Designing a helical minibinder for a Spirochaetota nucleotidyltransferase domain-containing protein

The site posed a familiar chemical problem: how to cover a largely helical, hydrophobic surface while accommodating the charged side chains scattered along it. The target was a nucleotidyltransferase domain-containing protein from a Spirochaetota bacterium, and the binder had 63 residues. All structures and binding effects here were computed, so they are plausible guesses and not measurements.

Target: MNKEQLVTTLKQFFNEHAQQWNVTMAFLYGSWAHGMQRNDSDIDIAIMMKINDPDEIFDSVNSITLSLTDLLHREVNVLYIDDDISKPMLHYNAIVKGEVVYFDDFTHYVDVVLKAIGQMEDFSVFGLTWQKQIAEQNLKDLRNA

Starting binder: SEPLSPKERRRAIIKEIKGEIKEIAKEYKEAEDSGELDEEKKEEFVSAFQDLLEVIRELFDEQ

Computed backbone of the complex, before any changes:
């Protein structure tokens, strides 16, 4: 199975089943999305859902994982992405750098992408500054030691 | 009078692209509401959107 076959299979799967699990968007990410996979690489899938109950989210994520594992005959990791996109780098890697395989509505998909970009912009400013400060302090410590 | 830093230039470009993305979404919604949105037009909107995302990806990949 190559990436194009995987993407086609995922699009068909979510077009048939997304509504039963209230999935609003799904993305292929990780090595398969970037063509860096090995034949035995895990398949990394991210989903967003129109569900607020954590127990229902957990059950649905497990059901989707089992269904995809049966369909693809490979290890499948399913990441749930919250509406606040609370893990900027991880969620950006799925939503923006990943390959979309399903969306319920185009304007909803655009809004999610814009939010992911915004969260990543805020993270990039804070995270890069902090990383730079740590590096500068480490260099100062080395020189004074 | 000083040129923008690489970080400031990136932010300015991202802001412009986000504006273009918002216009694509608005045009799509207007076409949908007026019944002028066939499957070929939908694919054109999605493709235009994906082209803008590629620019975003490149900007963040230059970290």
């Amino acid at each position: 199975m190559n990436k194009e076959q995987l993407v086609t299979t995922l699009k068909q799967f979510f077009n048939e089943h997304a509504q039963q699990w209230n999935v609003t968007m799904a993305f292929l990410y990780g090595s398969w999305a970037h063509g860096m996979q090995r034949n035995d690489s895990d398949i990394d899938i991210a989903i967003m859902m129109k569900i607020n109950d954590p127990d229902e989210i957990f059950d649905s994520v497990n059901s989707i994982t089992l269904s995809l594992t049966d369909l693809l005959h490979r290890e499948v990791n399913v990441l749930y992405i919250d509406d606040d996109i609370s893990k900027p780098m991880l969620h950006y890697n799925a939503i923006v750098k990943g390959e979309v395989v399903y969306f319920d509505d185009f304007t909803h998909y655009v809004d999610v992408v814009l939010k992911a970009i915004g969260q990543m912009e805020d993270f990039s400013v804070f995270g890069l500054t902090w990383q730079k400060q740590i590096a500068e302090q480490n260099l100062k410590d080395l020189r004074n030691a | 009078s000083e040129p923008l830093s690489p970080k400031e230039r990136r932010r300015a470009i991202i802001k412009e692209i986000k504006g273009e993305i918002k216009e694509i979404a608005k045009e799509y919604k207007e076409a949908e509401d007026s019944g002028e949105l066939d499957e070929e037009k939908k694919e054109e909107f999605v493709s235009a959107f994906q082209d803008l995302l590629e620019v975003i990806r490149e900007l963040f990949d230059e970290q």

Each variant was made from the running best, initially the starting design. Mutated residues belong to the binder, and the residues they touch belong to the target.

1. Lys7 to Gly, Ile14 to Asn and Leu53 to Phe came together. Lys7 had grazed Val125 and Thr129, Ile14 had rested on Glu121, and Leu53 on Val113. Predicted binding trailed far behind that of the running best. No reliable placement on the target emerged, so contacts could not explain the loss.

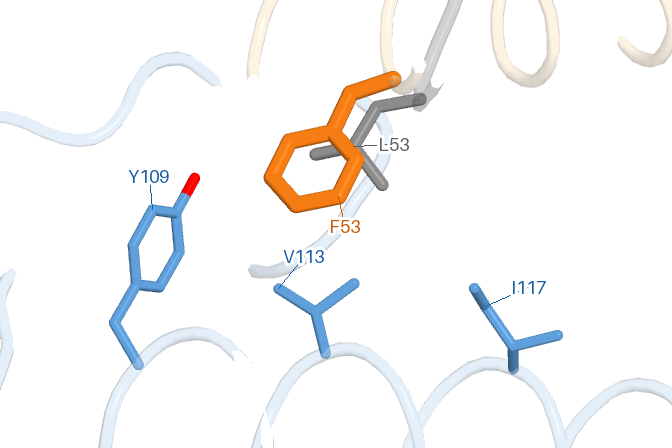
Leu53 to Phe, overlaid on the earlier pose near target Tyr109, Val113 and Ile117, with the old side chain gray, the new one orange and target residues blue. The close-ups each come from a single predicted structure, whose polar contacts are dashed; the text counts only contacts that most of the models share.

2. Tyr28 to His, Leu53 to Trp and Phe60 to Gly replaced residues lying against Phe106, Val113, and Tyr92 and Met120, respectively. Modelled binding got much worse. The binder's position was again uncertain; crowding by tryptophan and a helix loosened by glycine were both possible causes.

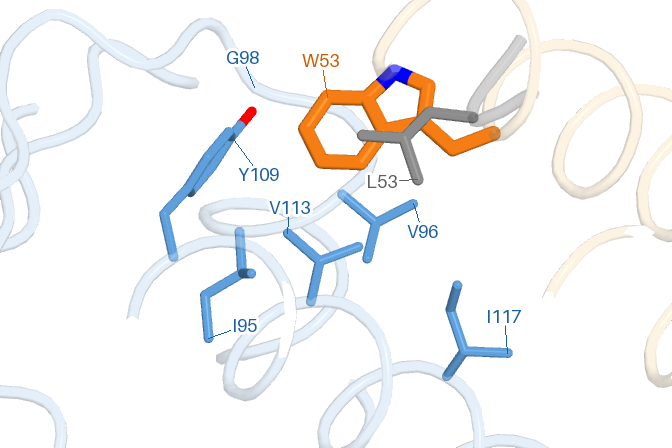
Leu53 to Trp, with target Val96, Tyr109, Val113 and Ile117.

3. Arg11 to Lys, Tyr28 to Leu and Arg57 to Phe were combined. Arg11 had skimmed Glu121 and Val125, Tyr28 had met Phe106, and Arg57 had lain along Val96 and Lys97, hydrogen bonding to the Val96 backbone. Once these were introduced, the predicted interaction weakened sharply. No dependable complex was obtained, though phenylalanine's side chain could not have supplied that hydrogen bond.

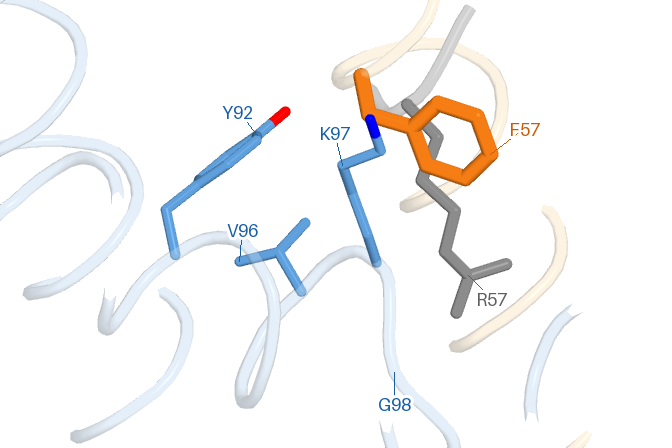
Arg57 to Phe, with target Tyr92, Val96, Lys97 and Gly98.

4. Ala25 to Lys lengthened a first-helix residue that had touched Val110. The predicted outcome was an improvement, and this variant became the running best. Lysine retained Val110, reached Thr107 and formed a salt bridge with Asp111, while binder Tyr28 also gained Thr107. It probably suited this spot because its carbon chain could cover nonpolar surface while its amine met the acid.

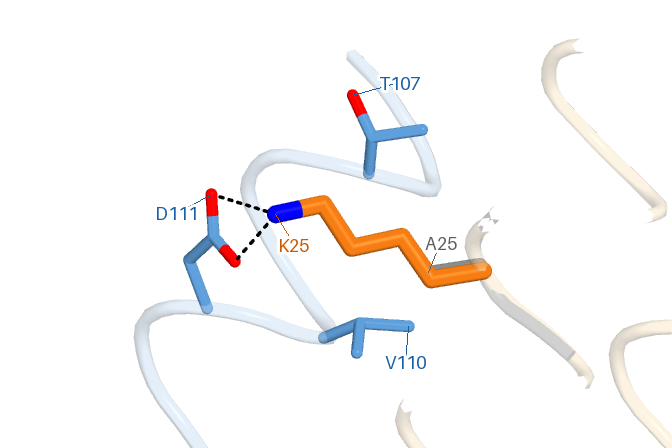
Ala25 to Lys, with target Thr107, Val110 and Asp111.

5. Ile56 to Met altered a second-helix contact with Ile117. On this prediction, the mutation would make binding weaker. Methionine still met Ile117, so the contacts did not explain the decline; a longer, more flexible chain may have fitted less well.

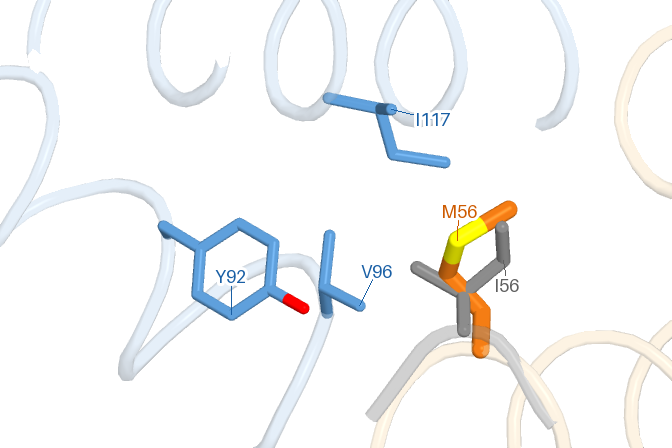
Ile56 to Met, with target Tyr92, Val96 and Ile117.

6. Phe60 to Ser removed a ring lying against Tyr92, Met120 and Glu121. Computed binding resembled that of the running best, which was retained. Serine touched and hydrogen bonded to Tyr92, and binder Arg57 gained a hydrogen bond to the target's Gly98 backbone. These polar contacts may have offset the lost packing.

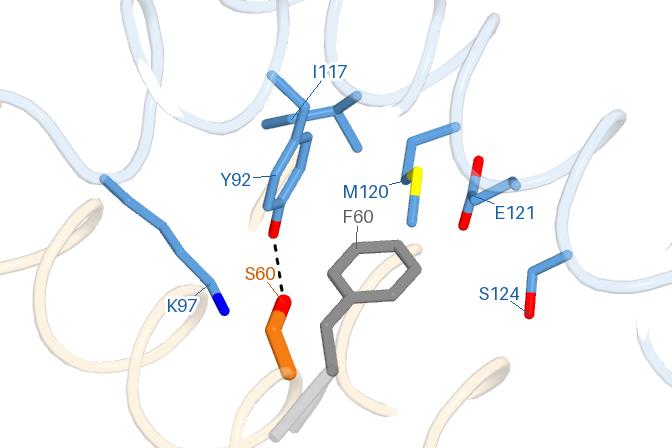
Phe60 to Ser, with target Tyr92, Met120 and Glu121.

7. Ile14 to Asn, Ile24 to Tyr and Lys25 to Leu all changed the first helix. Ile14 had brushed Glu121, Ile24 had met Phe106, and Lys25 had spanned Thr107, Val110 and Asp111. Predicted binding got far worse. The binder moved, Tyr24 found no lasting partner, and Leu25 kept Thr107 and Val110 without the salt bridge. Packing by binder Tyr28, Ile56 and Arg57 also diminished, suggesting disruption across both helices.

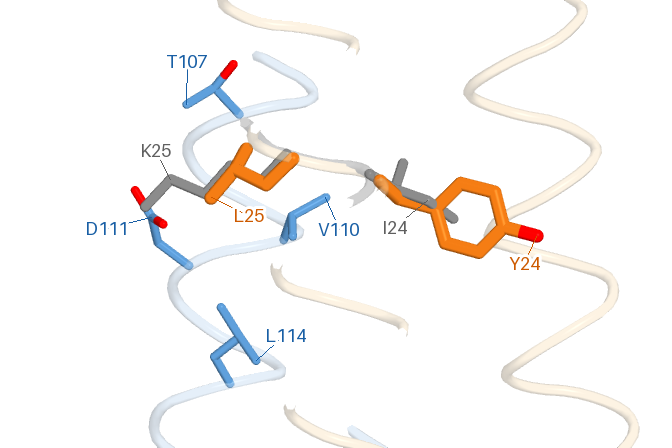
Lys25 to Leu and Ile24 to Tyr, overlaid in the new pose with target Thr107, Val110, Asp111 and Leu114.

8. Lys18 to Met replaced a residue that lay across Leu114 and Ile117 and paired with Glu121. With this mutation, the modelled interaction persisted essentially unaltered, and it was not kept. Methionine preserved the nonpolar contacts, while binder Arg11 took over the salt bridge, perhaps compensating for the missing charge.

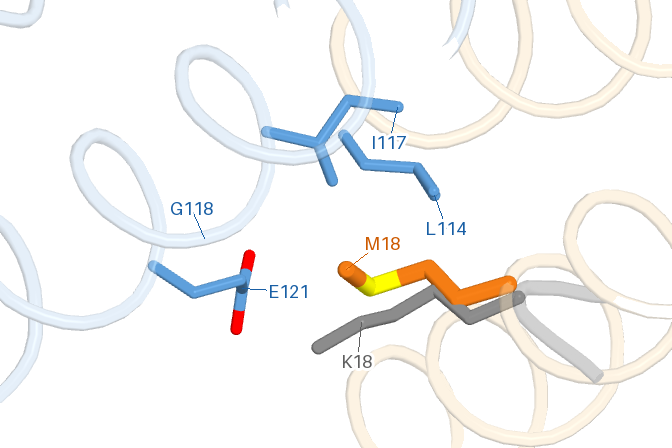
Lys18 to Met, with target Leu114, Ile117 and Glu121.

9. Lys25 to Leu, Leu53 to Tyr and Ile56 to Thr changed the partners of Asp111, Val113 and Ile117, respectively. The computed outcome was a steep decline. In a displaced binder, Tyr53 reached Val96, Val113 and Ile117, but Thr56 made only glancing contact and Leu25 could not pair with Asp111. Binder Lys18 and Lys22 left Leu114, and Lys18 lost Glu121. These losses probably outweighed the tyrosine's wider reach.

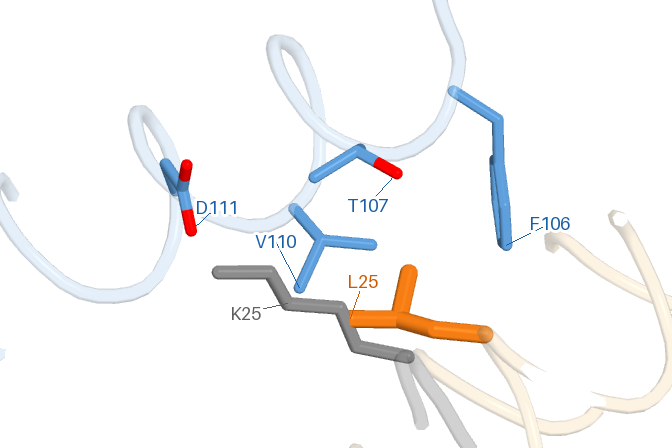
Lys25 to Leu, with target Phe106, Thr107, Val110 and Asp111.

10. Lys22 to Arg, Glu40 to Ala and Gln50 to Leu were tested together. Lys22 had touched Leu114, Glu40 had no regular partner, and Gln50 had hydrogen bonded to Tyr109. On this prediction, binding would be about the same, so the running best stood. Arg22 and Leu50 made only light contacts, while binder Leu53 gained Val96. The hydrogen bond appeared dispensable in this combination.

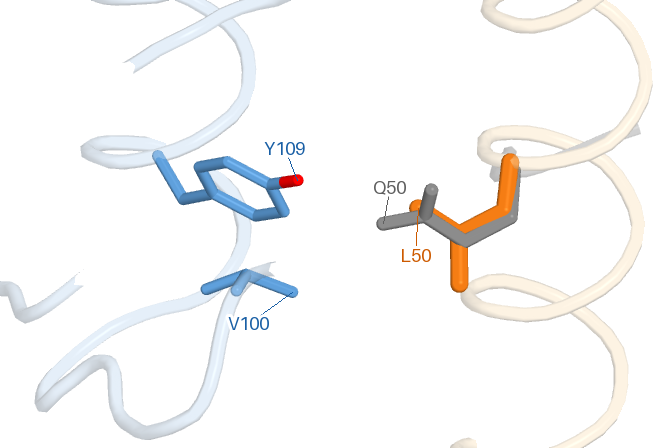
Gln50 to Leu, with target Val100 and Tyr109.

11. Phe49 to Trp, Ile56 to Phe and Gln63 to Trp added aromatic bulk. Phe49 had nestled among Phe106, Tyr109, Val110 and Val113, Ile56 had met Ile117, and Gln63 had been free of steady contacts. Predicted binding trailed that of the running best. Trp49 added a hydrogen bond to Tyr109, Phe56 gained Tyr92 and Val96, and Trp63 reached the surface around Met120. However, the binder moved, and its Phe45, Leu53 and Arg57 lost packing, so the larger rings may have disturbed the surrounding fit.

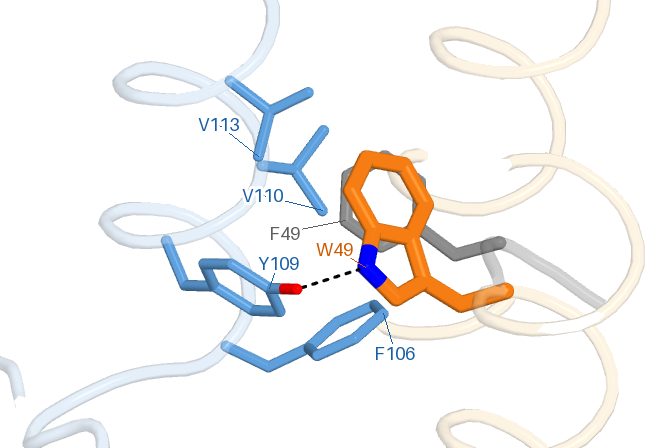
Phe49 to Trp, with target Phe106, Tyr109, Val110 and Val113.

12. Lys25 to His changed only the residue spanning Thr107, Val110 and Asp111. Modelled binding got worse. Histidine kept Val110 and hydrogen bonded to Thr107, but the salt bridge vanished, and binder Ile24 and Tyr28 lost Phe106 and Thr107, respectively. Shorter and usually neutral, histidine probably lacked the reach and charge that Asp111 favored.

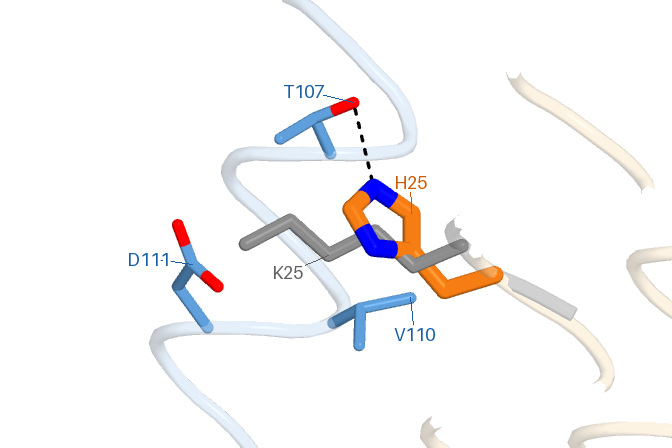
Lys25 to His, with target Thr107, Val110 and Asp111.

13. Leu53 to Val, Ile56 to Leu and Phe60 to Tyr reshaped the second helix's contacts with Val113, Ile117 and the Tyr92 and Met120 patch. Once they were introduced, the predicted interaction stayed much the same, and none was retained. The binder repositioned, with Val53 keeping Val113, Leu56 just brushing Ile117, and Tyr60 meeting Ile117 and hydrogen bonding to Glu121. That bond may have balanced binder Arg57's lost bond to the Val96 backbone.

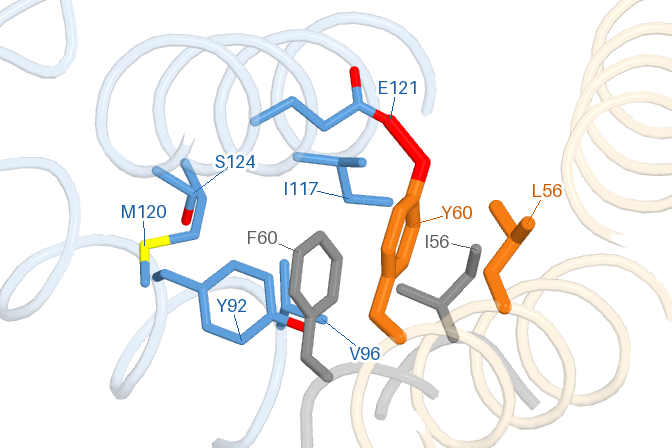
Phe60 to Tyr and Ile56 to Leu, with target Tyr92, Ile117, Met120 and Glu121.

14. Ile21 to Met, Lys42 to His and Phe60 to Met came together. Ile21 had touched Leu114, Lys42 had no stable partner, and Phe60 had covered Tyr92, Met120 and Glu121. The predicted outcome was an improvement, giving a new running best. Met21 spanned Leu114 and Ile117, His42 grazed Phe103 and Phe106, and Met60 kept Tyr92 and Met120. Binder Leu53 traded Val113 for Val96, Arg57 bonded to the Gly98 backbone, and Glu32 no longer sat near the target's like-charged Asp105. Better packing and less repulsion were plausible causes, but no single mutation could be credited.

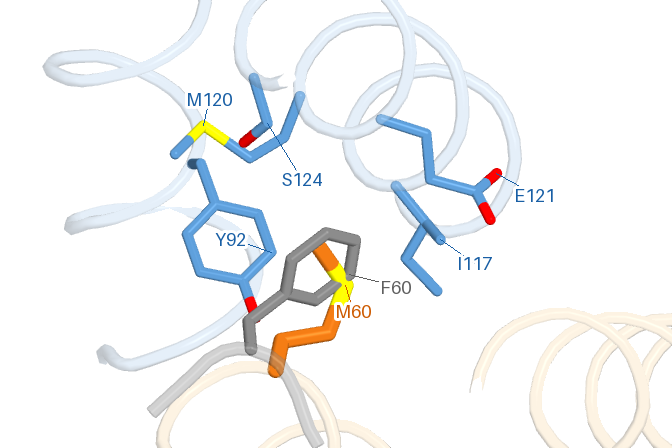
Phe60 to Met, with target Tyr92, Ile117, Met120 and Glu121.

15. Glu32 to Arg reversed the charge of a residue that now had no steady partner. On this prediction, binding would be no different, and the mutation was dropped. Arginine formed a salt bridge with Asp105, but water may have screened this peripheral pair.

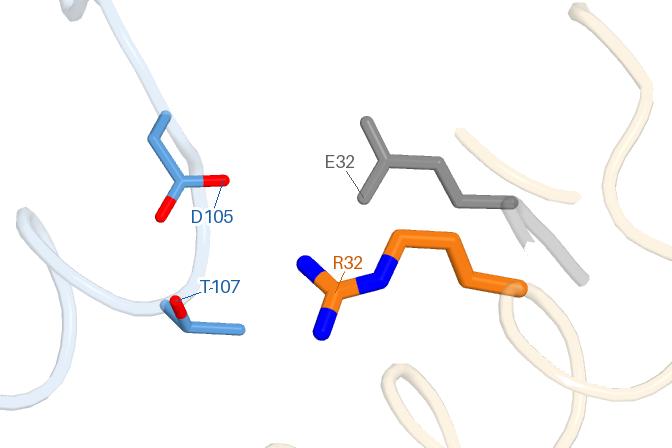
Glu32 to Arg, with target Asp105 and Thr107.

16. Ile17 to Thr altered a residue with no regular target contact. Computed binding resembled that of the running best, which stayed in place. Threonine also remained clear of the target, which probably explained the tolerance, although binder Lys29 lost its contact with Thr107.

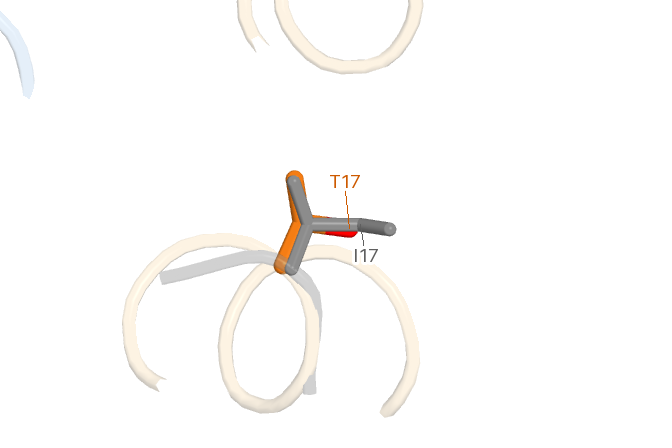
Ile17 to Thr, overlaid in the new pose, with no target residue close enough to draw.

17. Val46 to Leu, Phe49 to Met and Leu53 to Tyr were combined. Val46 had touched Phe106, Phe49 the cluster around it, and Leu53 Val96. Predicted binding got much worse. The binder settled differently, Leu46 moved to Phe103, and Met49 lost Tyr109. Tyr53 hydrogen bonded to Tyr109, while binder Gln50 ceased to. Moving the ring along the helix may have spoiled the fit.

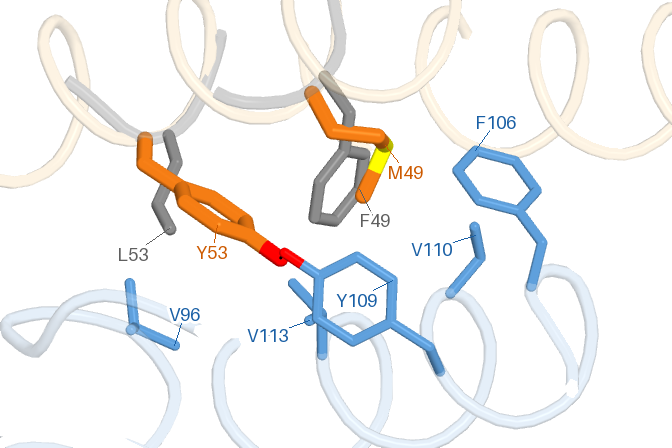
Phe49 to Met and Leu53 to Tyr, overlaid in the new pose with target Phe106, Tyr109, Val110 and Val113.

18. Ile56 to Val shortened the side chain touching Ile117. The modelled interaction persisted largely unaltered, and isoleucine was kept. Valine still reached Ile117, suggesting that a compact, branched hydrocarbon sufficed.

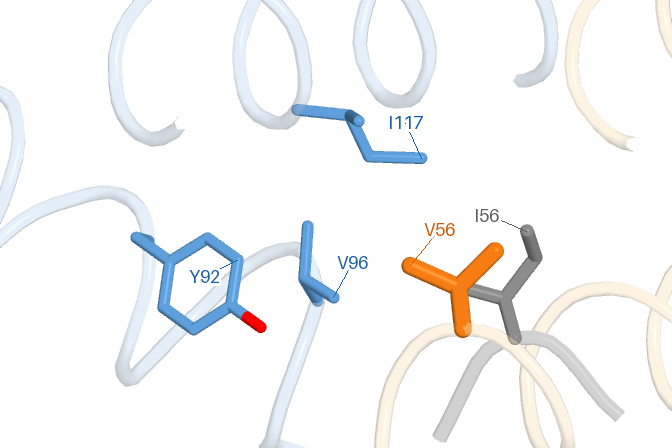
Ile56 to Val, with target Tyr92, Val96 and Ile117.

19. Tyr28 to Ile, Val46 to Leu and Phe49 to Val changed residues surrounding Phe106; Tyr28 had also touched Thr107, and Phe49 Tyr109, Val110 and Val113. The predicted outcome was a decline. Ile28 and Leu46 preserved the old contacts, but Val49 only skimmed the cluster, and binder Ile24, Lys29 and Leu53 lost packing. Valine was probably too small, though it was not tested alone.

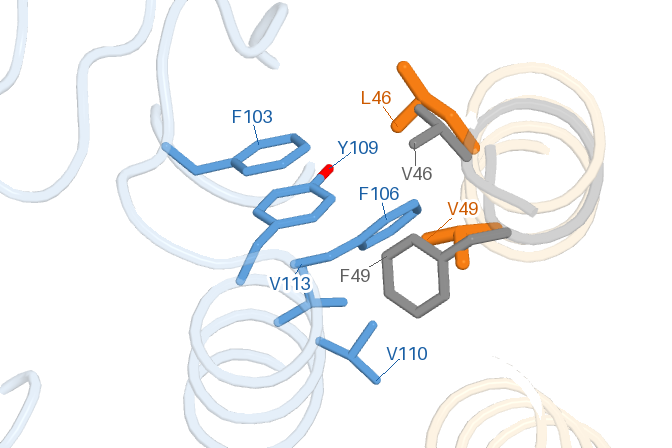
Phe49 to Val and Val46 to Leu, with target Phe106, Tyr109, Val110 and Val113.

The best design overall was variant 14, carrying Ala25 to Lys, Ile21 to Met, Lys42 to His and Phe60 to Met. It was predicted to bind better than the start, with a confidently modelled interface.

Final binder: SEPLSPKERRRAIIKEIKGEMKEIKKEYKEAEDSGELDEEKHEEFVSAFQDLLEVIRELMDEQ

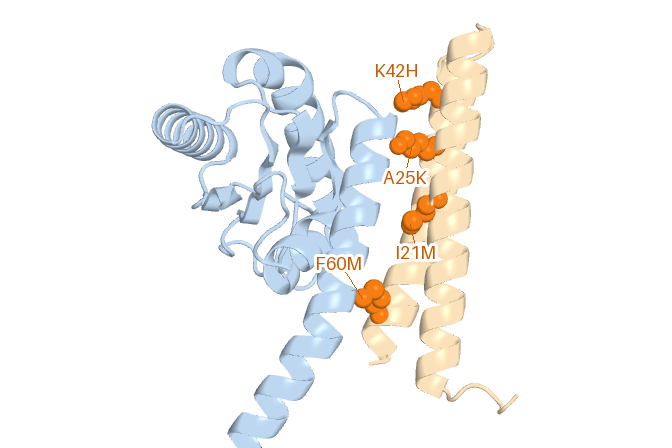
The final complex, with the target pale blue, the binder pale orange and side chains that differ from the start as orange spheres.

The predictions favored a closely fitted hydrophobic core, with binder Phe49 among target Phe106, Tyr109, Val110 and Val113, and binder Ile24, Tyr28 and Val46 around target Phe106. Further along, they favored nonpolar chains at binder positions 18 and 21 over target Leu114 and Ile117, and compact aliphatic residues at 53 and 56. The clearest polar preference was binder Lys25 reaching target Asp111. Binder Arg57 bonded to the target's Val96 and Gly98 backbone, and binder Asp61 paired with target Lys97, though neither was tested alone. Binder position 60 accepted varied side chains, and an added salt bridge at 32 brought no predicted gain.

The predictions argued against histidine at binder position 25 and methionine at 56. Less certainly, since these mutations always came with others, they disfavored leucine at 25, aromatic rings at 53, and replacing Tyr28 or Phe49.